# Editing a nanobody against a core-binding domain protein

The starting design is a nanobody that rests its three CDR loops and part of its framework against the helices and loops of a core-binding (CB) domain-containing protein from Actinocatenispora sera. Every structure and binding outcome here comes from prediction, with nothing measured.

Target sequence, possibly one domain of the protein: MFRDYAEQWMRGQTFDESTRESVEYRVRKHLYPMLGDRPLSKINPGLIRDWDRSLYDVLSASTRSVVFAHLRAILGAAVDDEKIVKNPCTARSVRQPRH

Starting nanobody: QVQLVESGGGLVQAGGSLRLSCTASGRTSSIYAMAWFRQAPGKEREFLATVMWSRGSTYYMDSVKGRFTISRDKGKNTVYLQMDSLKPEDTAVYYCTAADDYDDGYAYWGQGTQVTVSS

Co-folded model of the target and the binder:
Amino acid sequence: MFRDYAEQWMRGQTFDESTRESVEYRVRKHLYPMLGDRPLSKINPGLIRDWDRSLYDVLSASTRSVVFAHLRAILGAAVDDEKIVKNPCTARSVRQPRH
Amino acid sequence: QVQLVESGGGLVQAGGSLRLSCTASGRTSSIYAMAWFRQAPGKEREFLATVMWSRGSTYYMDSVKGRFTISRDKGKNTVYLQMDSLKPEDTAVYYCTAADDYDDGYAYWGQGTQVTVSS
Repeated sequence: MFRDYAEQWMRGQTFDESTRESVEYRVRKHLYPMLGDRPLSKINPGLIRDWDRSLYDVLSASTRSVVFAHLRAILGAAVDDEKIVKNPCTARSVRQPRH
Repeated sequence: QVQLVESGGGLVQAGGSLRLSCTASGRTSSIYAMAWFRQAPGKEREFLATVMWSRGSTYYMDSVKGRFTISRDKGKNTVYLQMDSLKPEDTAVYYCTAADDYDDGYAYWGQGTQVTVSS
């Protein structure tokens, strides 16, 4: 499940305490409601577009950009760990928020 | 605190329609968006639609666009989800949610209302 991998990923990072608290908050608050209980292999570009749309205009542009960066980093690590073949956040149809 | 109460769920035959309602109470003055999500048995929560409270702008999950319509009545602090051409795969618990902080997003969730679509 994405939640289990994401928690493991956060524990393995060398964050300072304030950074760790902020990353953990954003990941748990904004990724887990739609993604937390999905198998990593089921997080496809379509789901990421739906997830992104759920937060459009709901989060500030800067917060949405940071949250997307966390998702991309976690799934990038999943590729490095051979849990998935490719990072769905890099799909052409998935546009990374800017600001 | 904000309280959200959904209603309007039930059993309906395929091809039928239902209208869900969700009423917000409590400290509602800061709410700027309300939305509907659903969760089917054995599946994850899915986004369906958002309405921006002041402007009335709407955003939809692609797969429900054209069948589902979100709307709001500002005077009643109520958001609606009109669901037409219902299919058995629309069977789920439907959740209302509200946002009052651009860093926290959806902070308040209702208890959910069951929608069952029989074939």

Numbering is sequential along each chain and follows no antibody scheme. In the binder's framework, Phe37 and Phe47 lie against target Met34, Asp62 pairs with target Arg53, and Glu44 sits near the like charge of target Asp37. CDR1 meets target Val58 through Tyr32, while CDR2 meets target Asp57 through Met52 and Tyr59. CDR3 reaches target Tyr25, Lys29 and His30, along with several residues from Ser54 to Thr63. Each round edits the best design so far, called the working design, and is compared with it.

## Round 1: M52R

M52R leaves the modelled interaction about the same. In CDR2, methionine rests against target Asp57, and arginine adds a salt bridge to that contact. However, binder Tyr59 loses its hydrogen bond to the same aspartate as nearby contacts shift, so gains and losses may cancel. The edit is not kept.

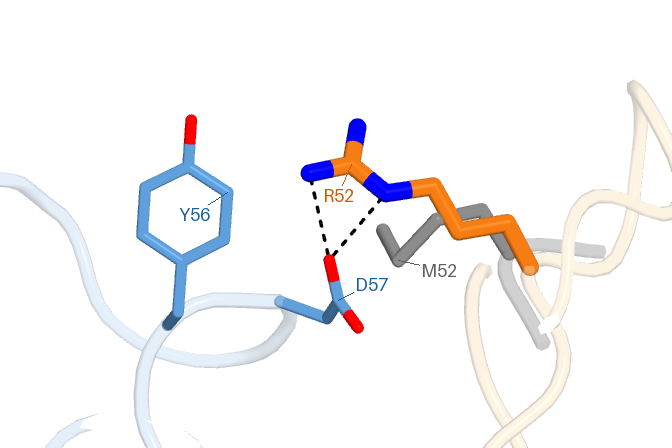
M52R beside target Tyr56 and Asp57, with the old side chain gray, the new one orange and target residues blue. In every panel, a dashed line is a polar contact in that particular model; only those that persist from model to model count as bonds in the text.

## Round 2: R55N+Y102S+D103E

With R55N+Y102S+D103E, the modelled interaction gets much weaker. Binder Arg55 in CDR2 has no stable contact to lose, but in CDR3, Tyr102 lies against target Leu59 and Ser60, and Asp103 hydrogen-bonds to target His30 and Thr63. The variant cannot be placed reliably and is dropped, with no single edit identified as the cause.

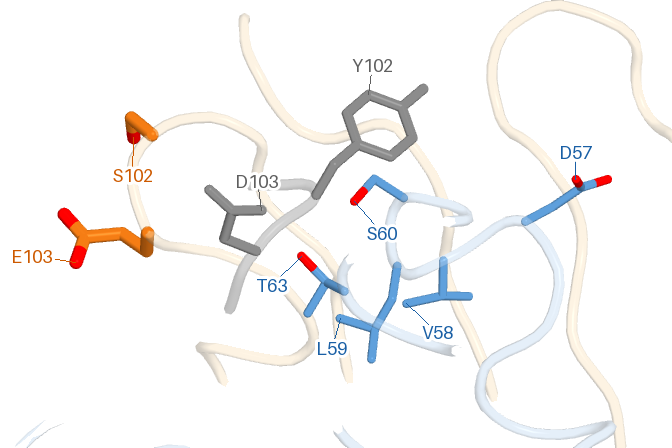
Y102S+D103E overlaid on the earlier pose, near target Leu59, Ser60 and Thr63.

## Round 3: D103E

D103E alone makes the modelled interaction much weaker. Glutamate keeps the charge but adds a methylene, which may spoil the geometry of the hydrogen bond to target Thr63, although no dependable pose confirms this. This edit could be enough to explain round 2, and the starting design stays.

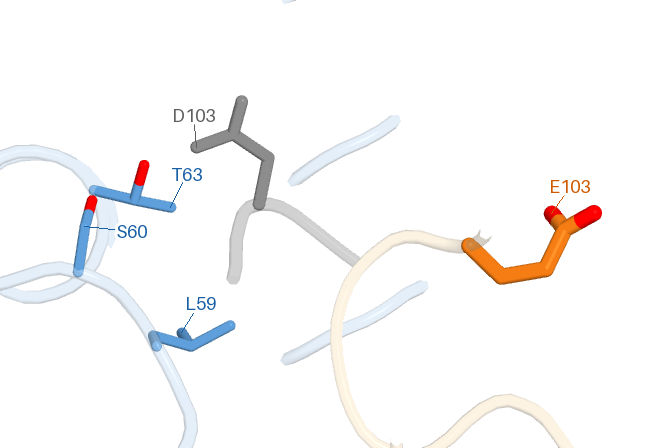
D103E overlaid on the earlier pose, with target Leu59, Ser60 and Thr63.

## Round 4: M52D+D104E+Y106W

M52D+D104E+Y106W makes the modelled interaction stronger, and all three edits enter the working design. Binder position 52 gives up its contact with target Asp57. In CDR3, Asp104's hydrogen bond to target Tyr25 gives way to bonds from Glu104 to target Thr63 and, through its backbone, Lys29. Trp106 preserves the tyrosine's contact with target Val58 and its bond to the backbone of target Ser54.

Elsewhere, binder Glu44 trades its closeness to target Asp37 for a salt bridge with Arg38. Replacing repulsion with attraction plausibly helps, but no one edit can take the credit.

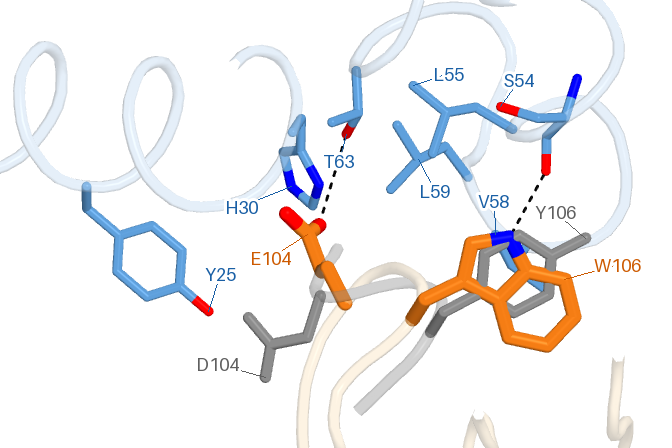
D104E+Y106W among target residues including Tyr25, Ser54, Val58 and Thr63.

## Round 5: A99V+E104I+G105A

A99V+E104I+G105A yields a much weaker modelled interaction. In the working design's CDR3, Ala99 touches target Val58, and Gly105 forms a backbone-to-backbone hydrogen bond with it. The edits enlarge both small residues and remove Glu104's carboxylate, so crowding or lost polar contacts could be responsible. The variant's placement is uncertain, and it is discarded.

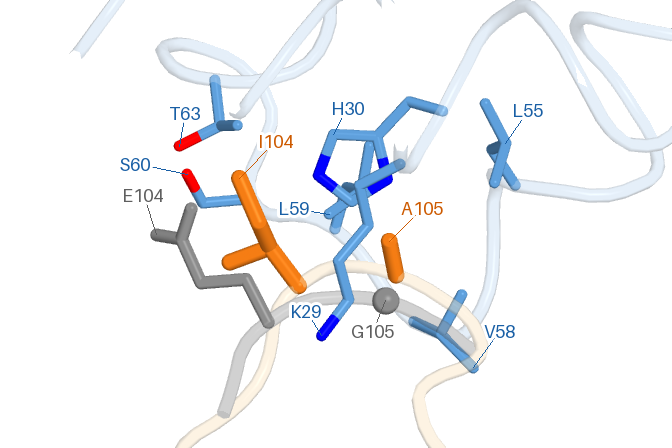
E104I+G105A superimposed on the earlier pose, near target Lys29, Val58 and Thr63.

## Round 6: G105Y

Under G105Y, the modelled interaction becomes much weaker. Glycine lets the binder's backbone approach that of target Val58, and an aromatic ring may not fit there. No trustworthy pose emerges, and Gly105 stays.

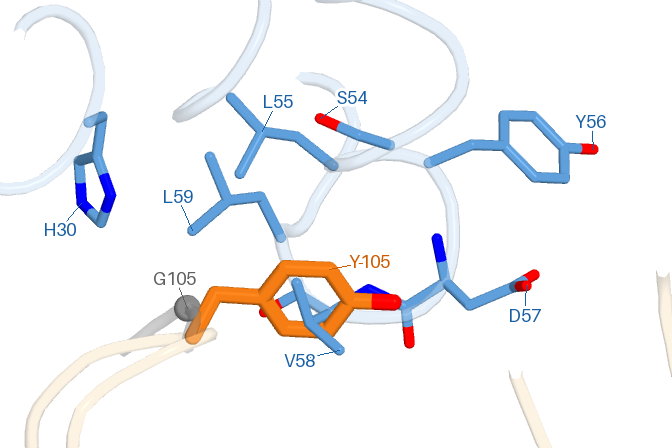
G105Y superimposed on the earlier pose, near target His30 and Ser54 through Leu59.

## Round 7: G105R

G105R also leaves the modelled interaction far weaker. Arginine is flexible and charged, yet it too gives no reliable placement and is rejected. This suggests that the difficulty beside target Val58 extends beyond rigid rings.

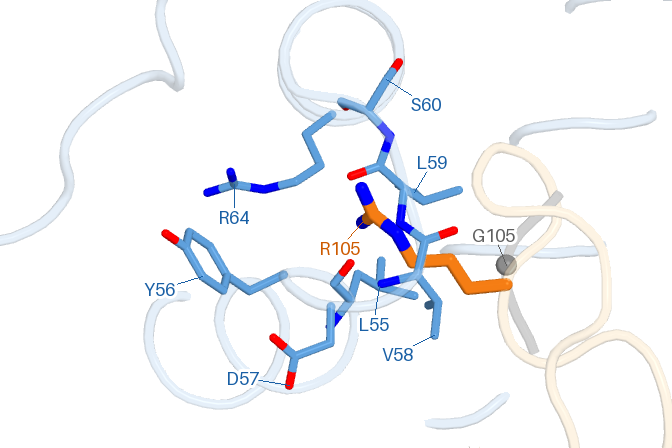
G105R laid onto the earlier pose, with target Leu55 through Ser60 and Arg64.

## Round 8: G105L

With G105L, the modelled interaction is again much weaker, and the pose unresolved. Aromatic, charged and aliphatic replacements all fare alike. The likely inference is that the bond to target Val58 needs either very little bulk or a backbone conformation that glycine adopts easily. The working design keeps Gly105.

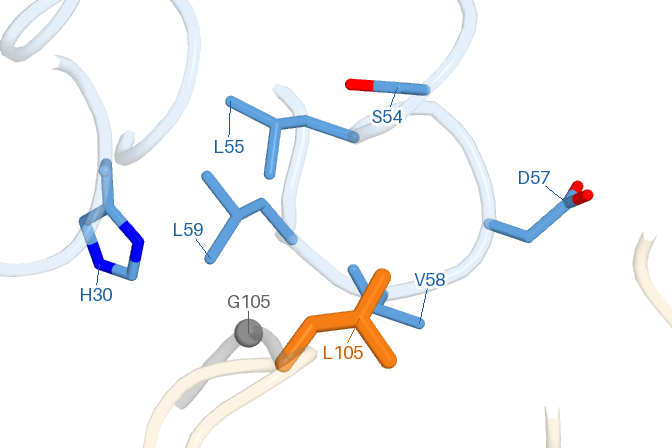
G105L laid onto the earlier pose, near target His30, Leu55 and Val58.

## Round 9: A33N

A33N gives a stronger modelled interaction and is carried forward. Alanine at this CDR1 position only grazes target Val58, while asparagine brushes both Asp57 and Val58. An amide may suit this partly polar spot, but such faint contacts do not explain the gain.

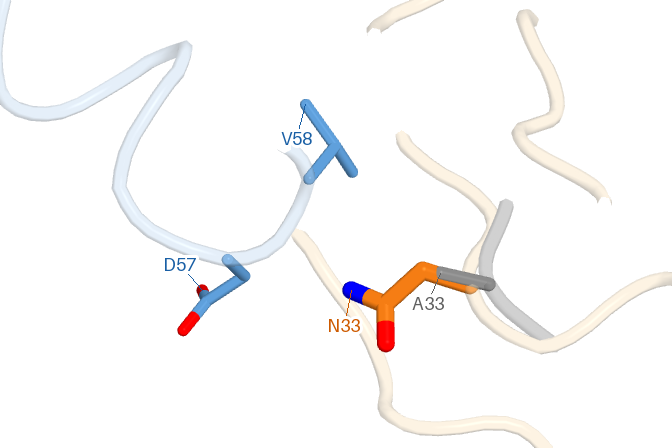
A33N beside target Asp57 and Val58.

## Round 10: D101S

After D101S, the modelled interaction is essentially unchanged. Neither side chain at this CDR3 position makes lasting contact with the target, which may be why the charge is dispensable. Binder Asn33 settles against target Val58 without evident benefit, and the edit is not adopted.

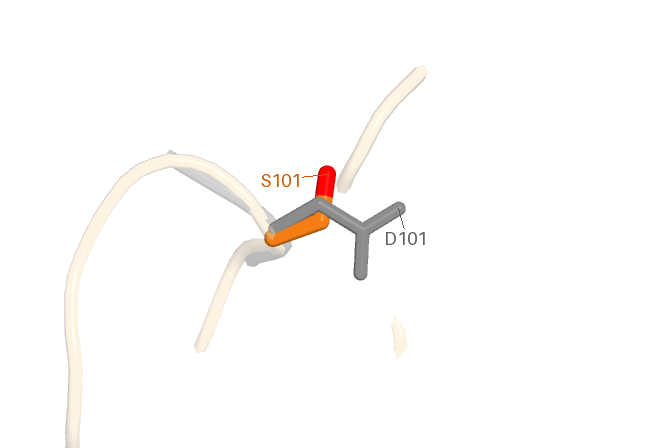
D101S, with no target residue near enough to draw.

## Round 11: Y59F+E104N+W106L

Y59F+E104N+W106L weakens the modelled interaction greatly. Binder Tyr59, now against target Arg53, loses its hydroxyl, and Glu104, now only skimming the target, loses its charge. Leucine at binder position 106 lacks both the broad ring that covers target Val58 and a side-chain donor for target Ser54. Without a credible pose or separate edits, the effects cannot be untangled, and none is kept.

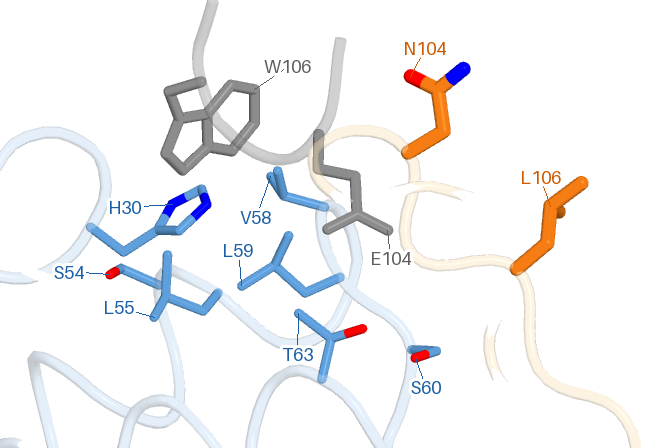
E104N+W106L near target His30, Ser54, Val58 and Thr63.

## Round 12: E104I

E104I by itself makes the modelled interaction weaker. Like glutamate, isoleucine only lightly touches target Tyr25, Lys29 and His30. However, binder Gly105 loses its backbone bond to target Val58, and binder Phe37 loses contact with target Ser54. A branched hydrophobic residue among these polar groups may displace the loop, and Glu104 is retained.

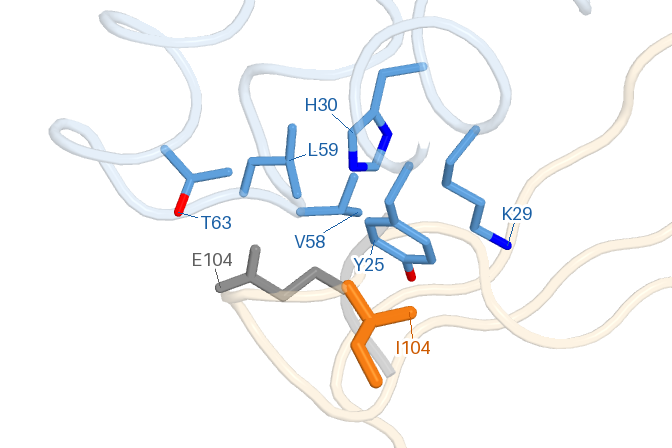
E104I with target Tyr25, Lys29, His30, Val58, Leu59 and Thr63.

## Round 13: A99L+E104I+G105Y

Combining A99L+E104I+G105Y makes the modelled interaction much weaker. Two of these edits are already unfavorable alone, and leucine adds bulk where binder Ala99 meets target Val58. The variant has no convincing placement and is set aside, leaving the effect of A99L itself unknown.

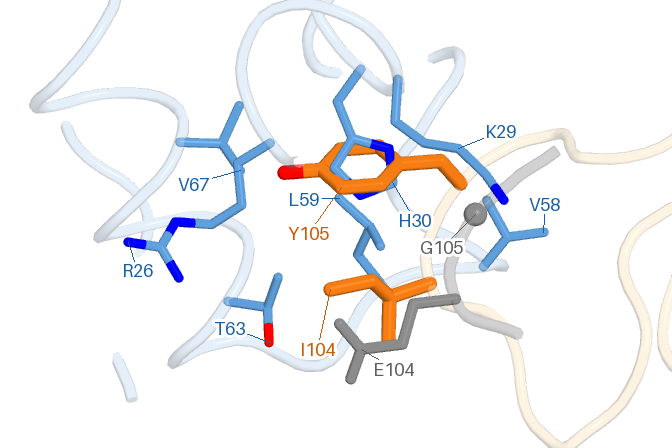
E104I+G105Y overlaid on the earlier pose, near target Lys29, His30, Val58 and Thr63.

## Round 14: A107T

With A107T, the modelled interaction gets stronger. Alanine in CDR3 scarcely reaches target Lys29, whereas threonine brings a hydroxyl and hydrogen-bonds to it. Binder Glu104 also gains a salt bridge to that lysine, and framework Gln39 gains a hydrogen bond to target Asp37. Better polar partnering of the lysine probably contributes, and Thr107 joins the working design.

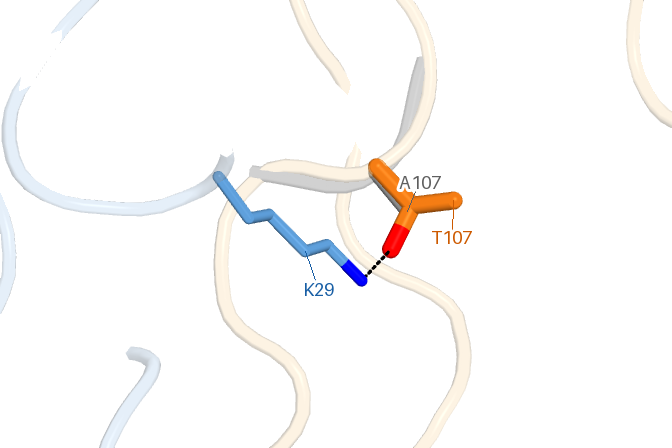
A107T beside target Lys29.

## Round 15: Y32F+N33D+D103E

Y32F+N33D+D103E produces a far weaker modelled interaction. The CDR1 edits remove a hydroxyl beside target Val58 and put a negative charge near target Asp57. Binder Asp103, by now hydrogen-bonded to target Ser60 and Thr63, is lengthened as in round 3, which alone might account for the loss. The pose is unreliable, and the edits are dropped.

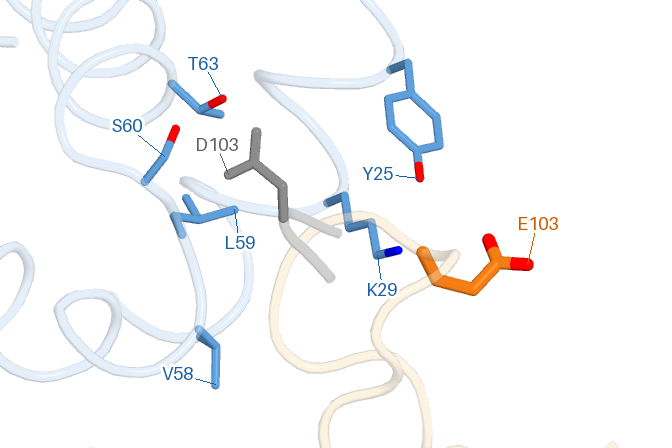
D103E superimposed on the earlier pose, near target Lys29, Ser60 and Thr63.

## Round 16: Y59G

Y59G makes the modelled interaction much weaker. The CDR2 tyrosine lies against target Arg53, which glycine hardly reaches. An aromatic ring offers arginine a broad surface, and new contacts from binder Asn33 and Met61 apparently cannot replace it. Glycine may also loosen the backbone, and Tyr59 stays.

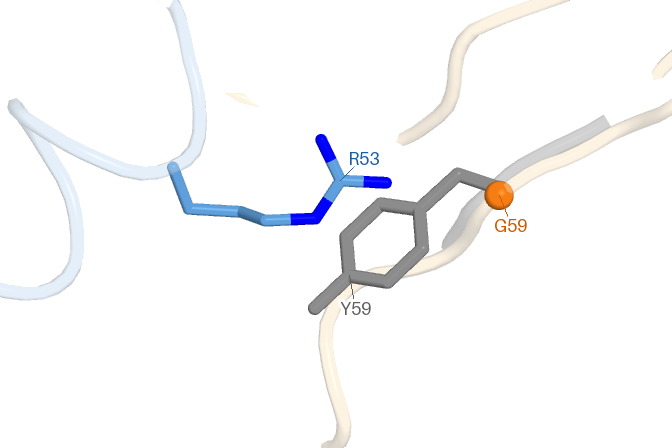
Y59G beside target Arg53.

## Round 17: W106T

Following W106T, the modelled interaction is far weaker. Tryptophan, like the original tyrosine, both covers target Val58 and bonds to the backbone of target Ser54. Threonine is probably too short to do both, though no reliable pose shows this. The edit is rejected.

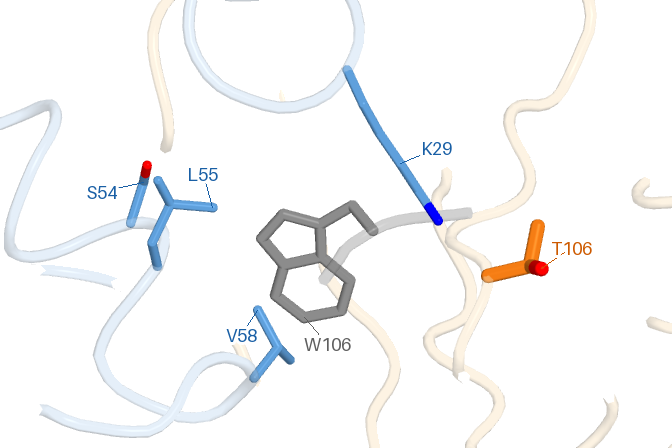
W106T laid onto the earlier pose, with target Lys29, Ser54, Leu55 and Val58.

## Round 18: Y32F+Y59L+D103T

Y32F+Y59L+D103T leaves the modelled interaction much weaker. Binder Phe32 keeps the contact with target Val58, but Leu59 only grazes target Arg53. Binder Thr103 loses the aspartate's bonds to target Ser60 and Thr63, while Glu104 switches from target Tyr25 to Ser60. The losses at binder positions 59 and 103 are plausible causes, though neither edit is isolated. The working design stands.

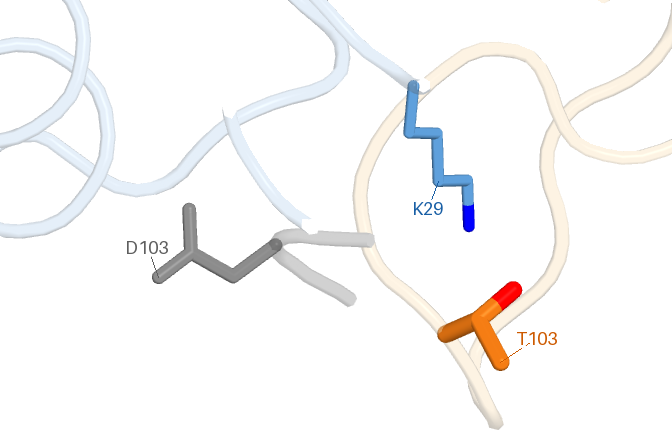
D103T near target Lys29, with the old binder laid onto the new pose.

## The final design and what the target wants

The best design is the one from round 14, carrying A33N+M52D+D104E+Y106W+A107T. Its modelled interaction is much stronger than the starting design's, and its interface is predicted with moderate confidence.

Final nanobody: QVQLVESGGGLVQAGGSLRLSCTASGRTSSIYNMAWFRQAPGKEREFLATVDWSRGSTYYMDSVKGRFTISRDKGKNTVYLQMDSLKPEDTAVYYCTAADDYDEGWTYWGQGTQVTVSS

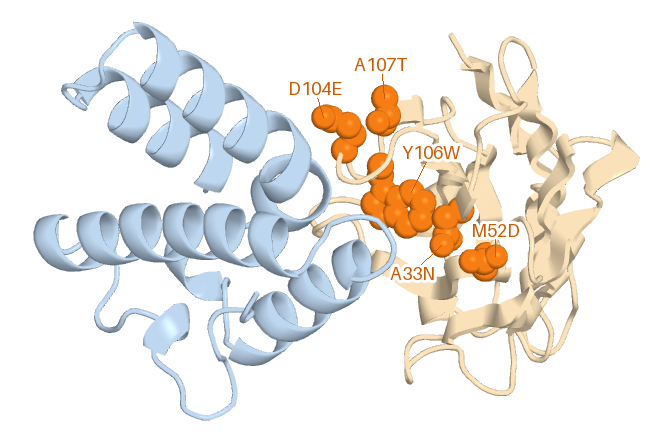
The final complex, with the target pale blue, the binder pale orange and side chains that differ from the start as orange spheres.

The predictions favor a binder that fits closely around target Val58. Binder Tyr32 and Ala99 touch it, glycine at 105 pairs with its backbone, and a large aromatic donor at 106 covers it while bonding to target Ser54. Nearby, they favor polar side chains of suitable reach: aspartate at 103 for target Ser60 and Thr63, glutamate at 104 for target Tyr25 and Lys29, and threonine at 107 for the same lysine. Asparagine at binder position 33 is preferred to alanine for unclear reasons.

Farther along the interface, the models favor keeping binder Tyr59 against target Arg53. Framework Phe37 and Phe47 cover target Met34, and Glu44 pairs with target Arg38, although no edit tests these positions.

The predictions argue against adding bulk at binder position 105, lengthening Asp103, putting isoleucine at 104, or exchanging the rings at 59 and 106 for small residues. They also suggest weighing any new salt bridge against the contacts it displaces.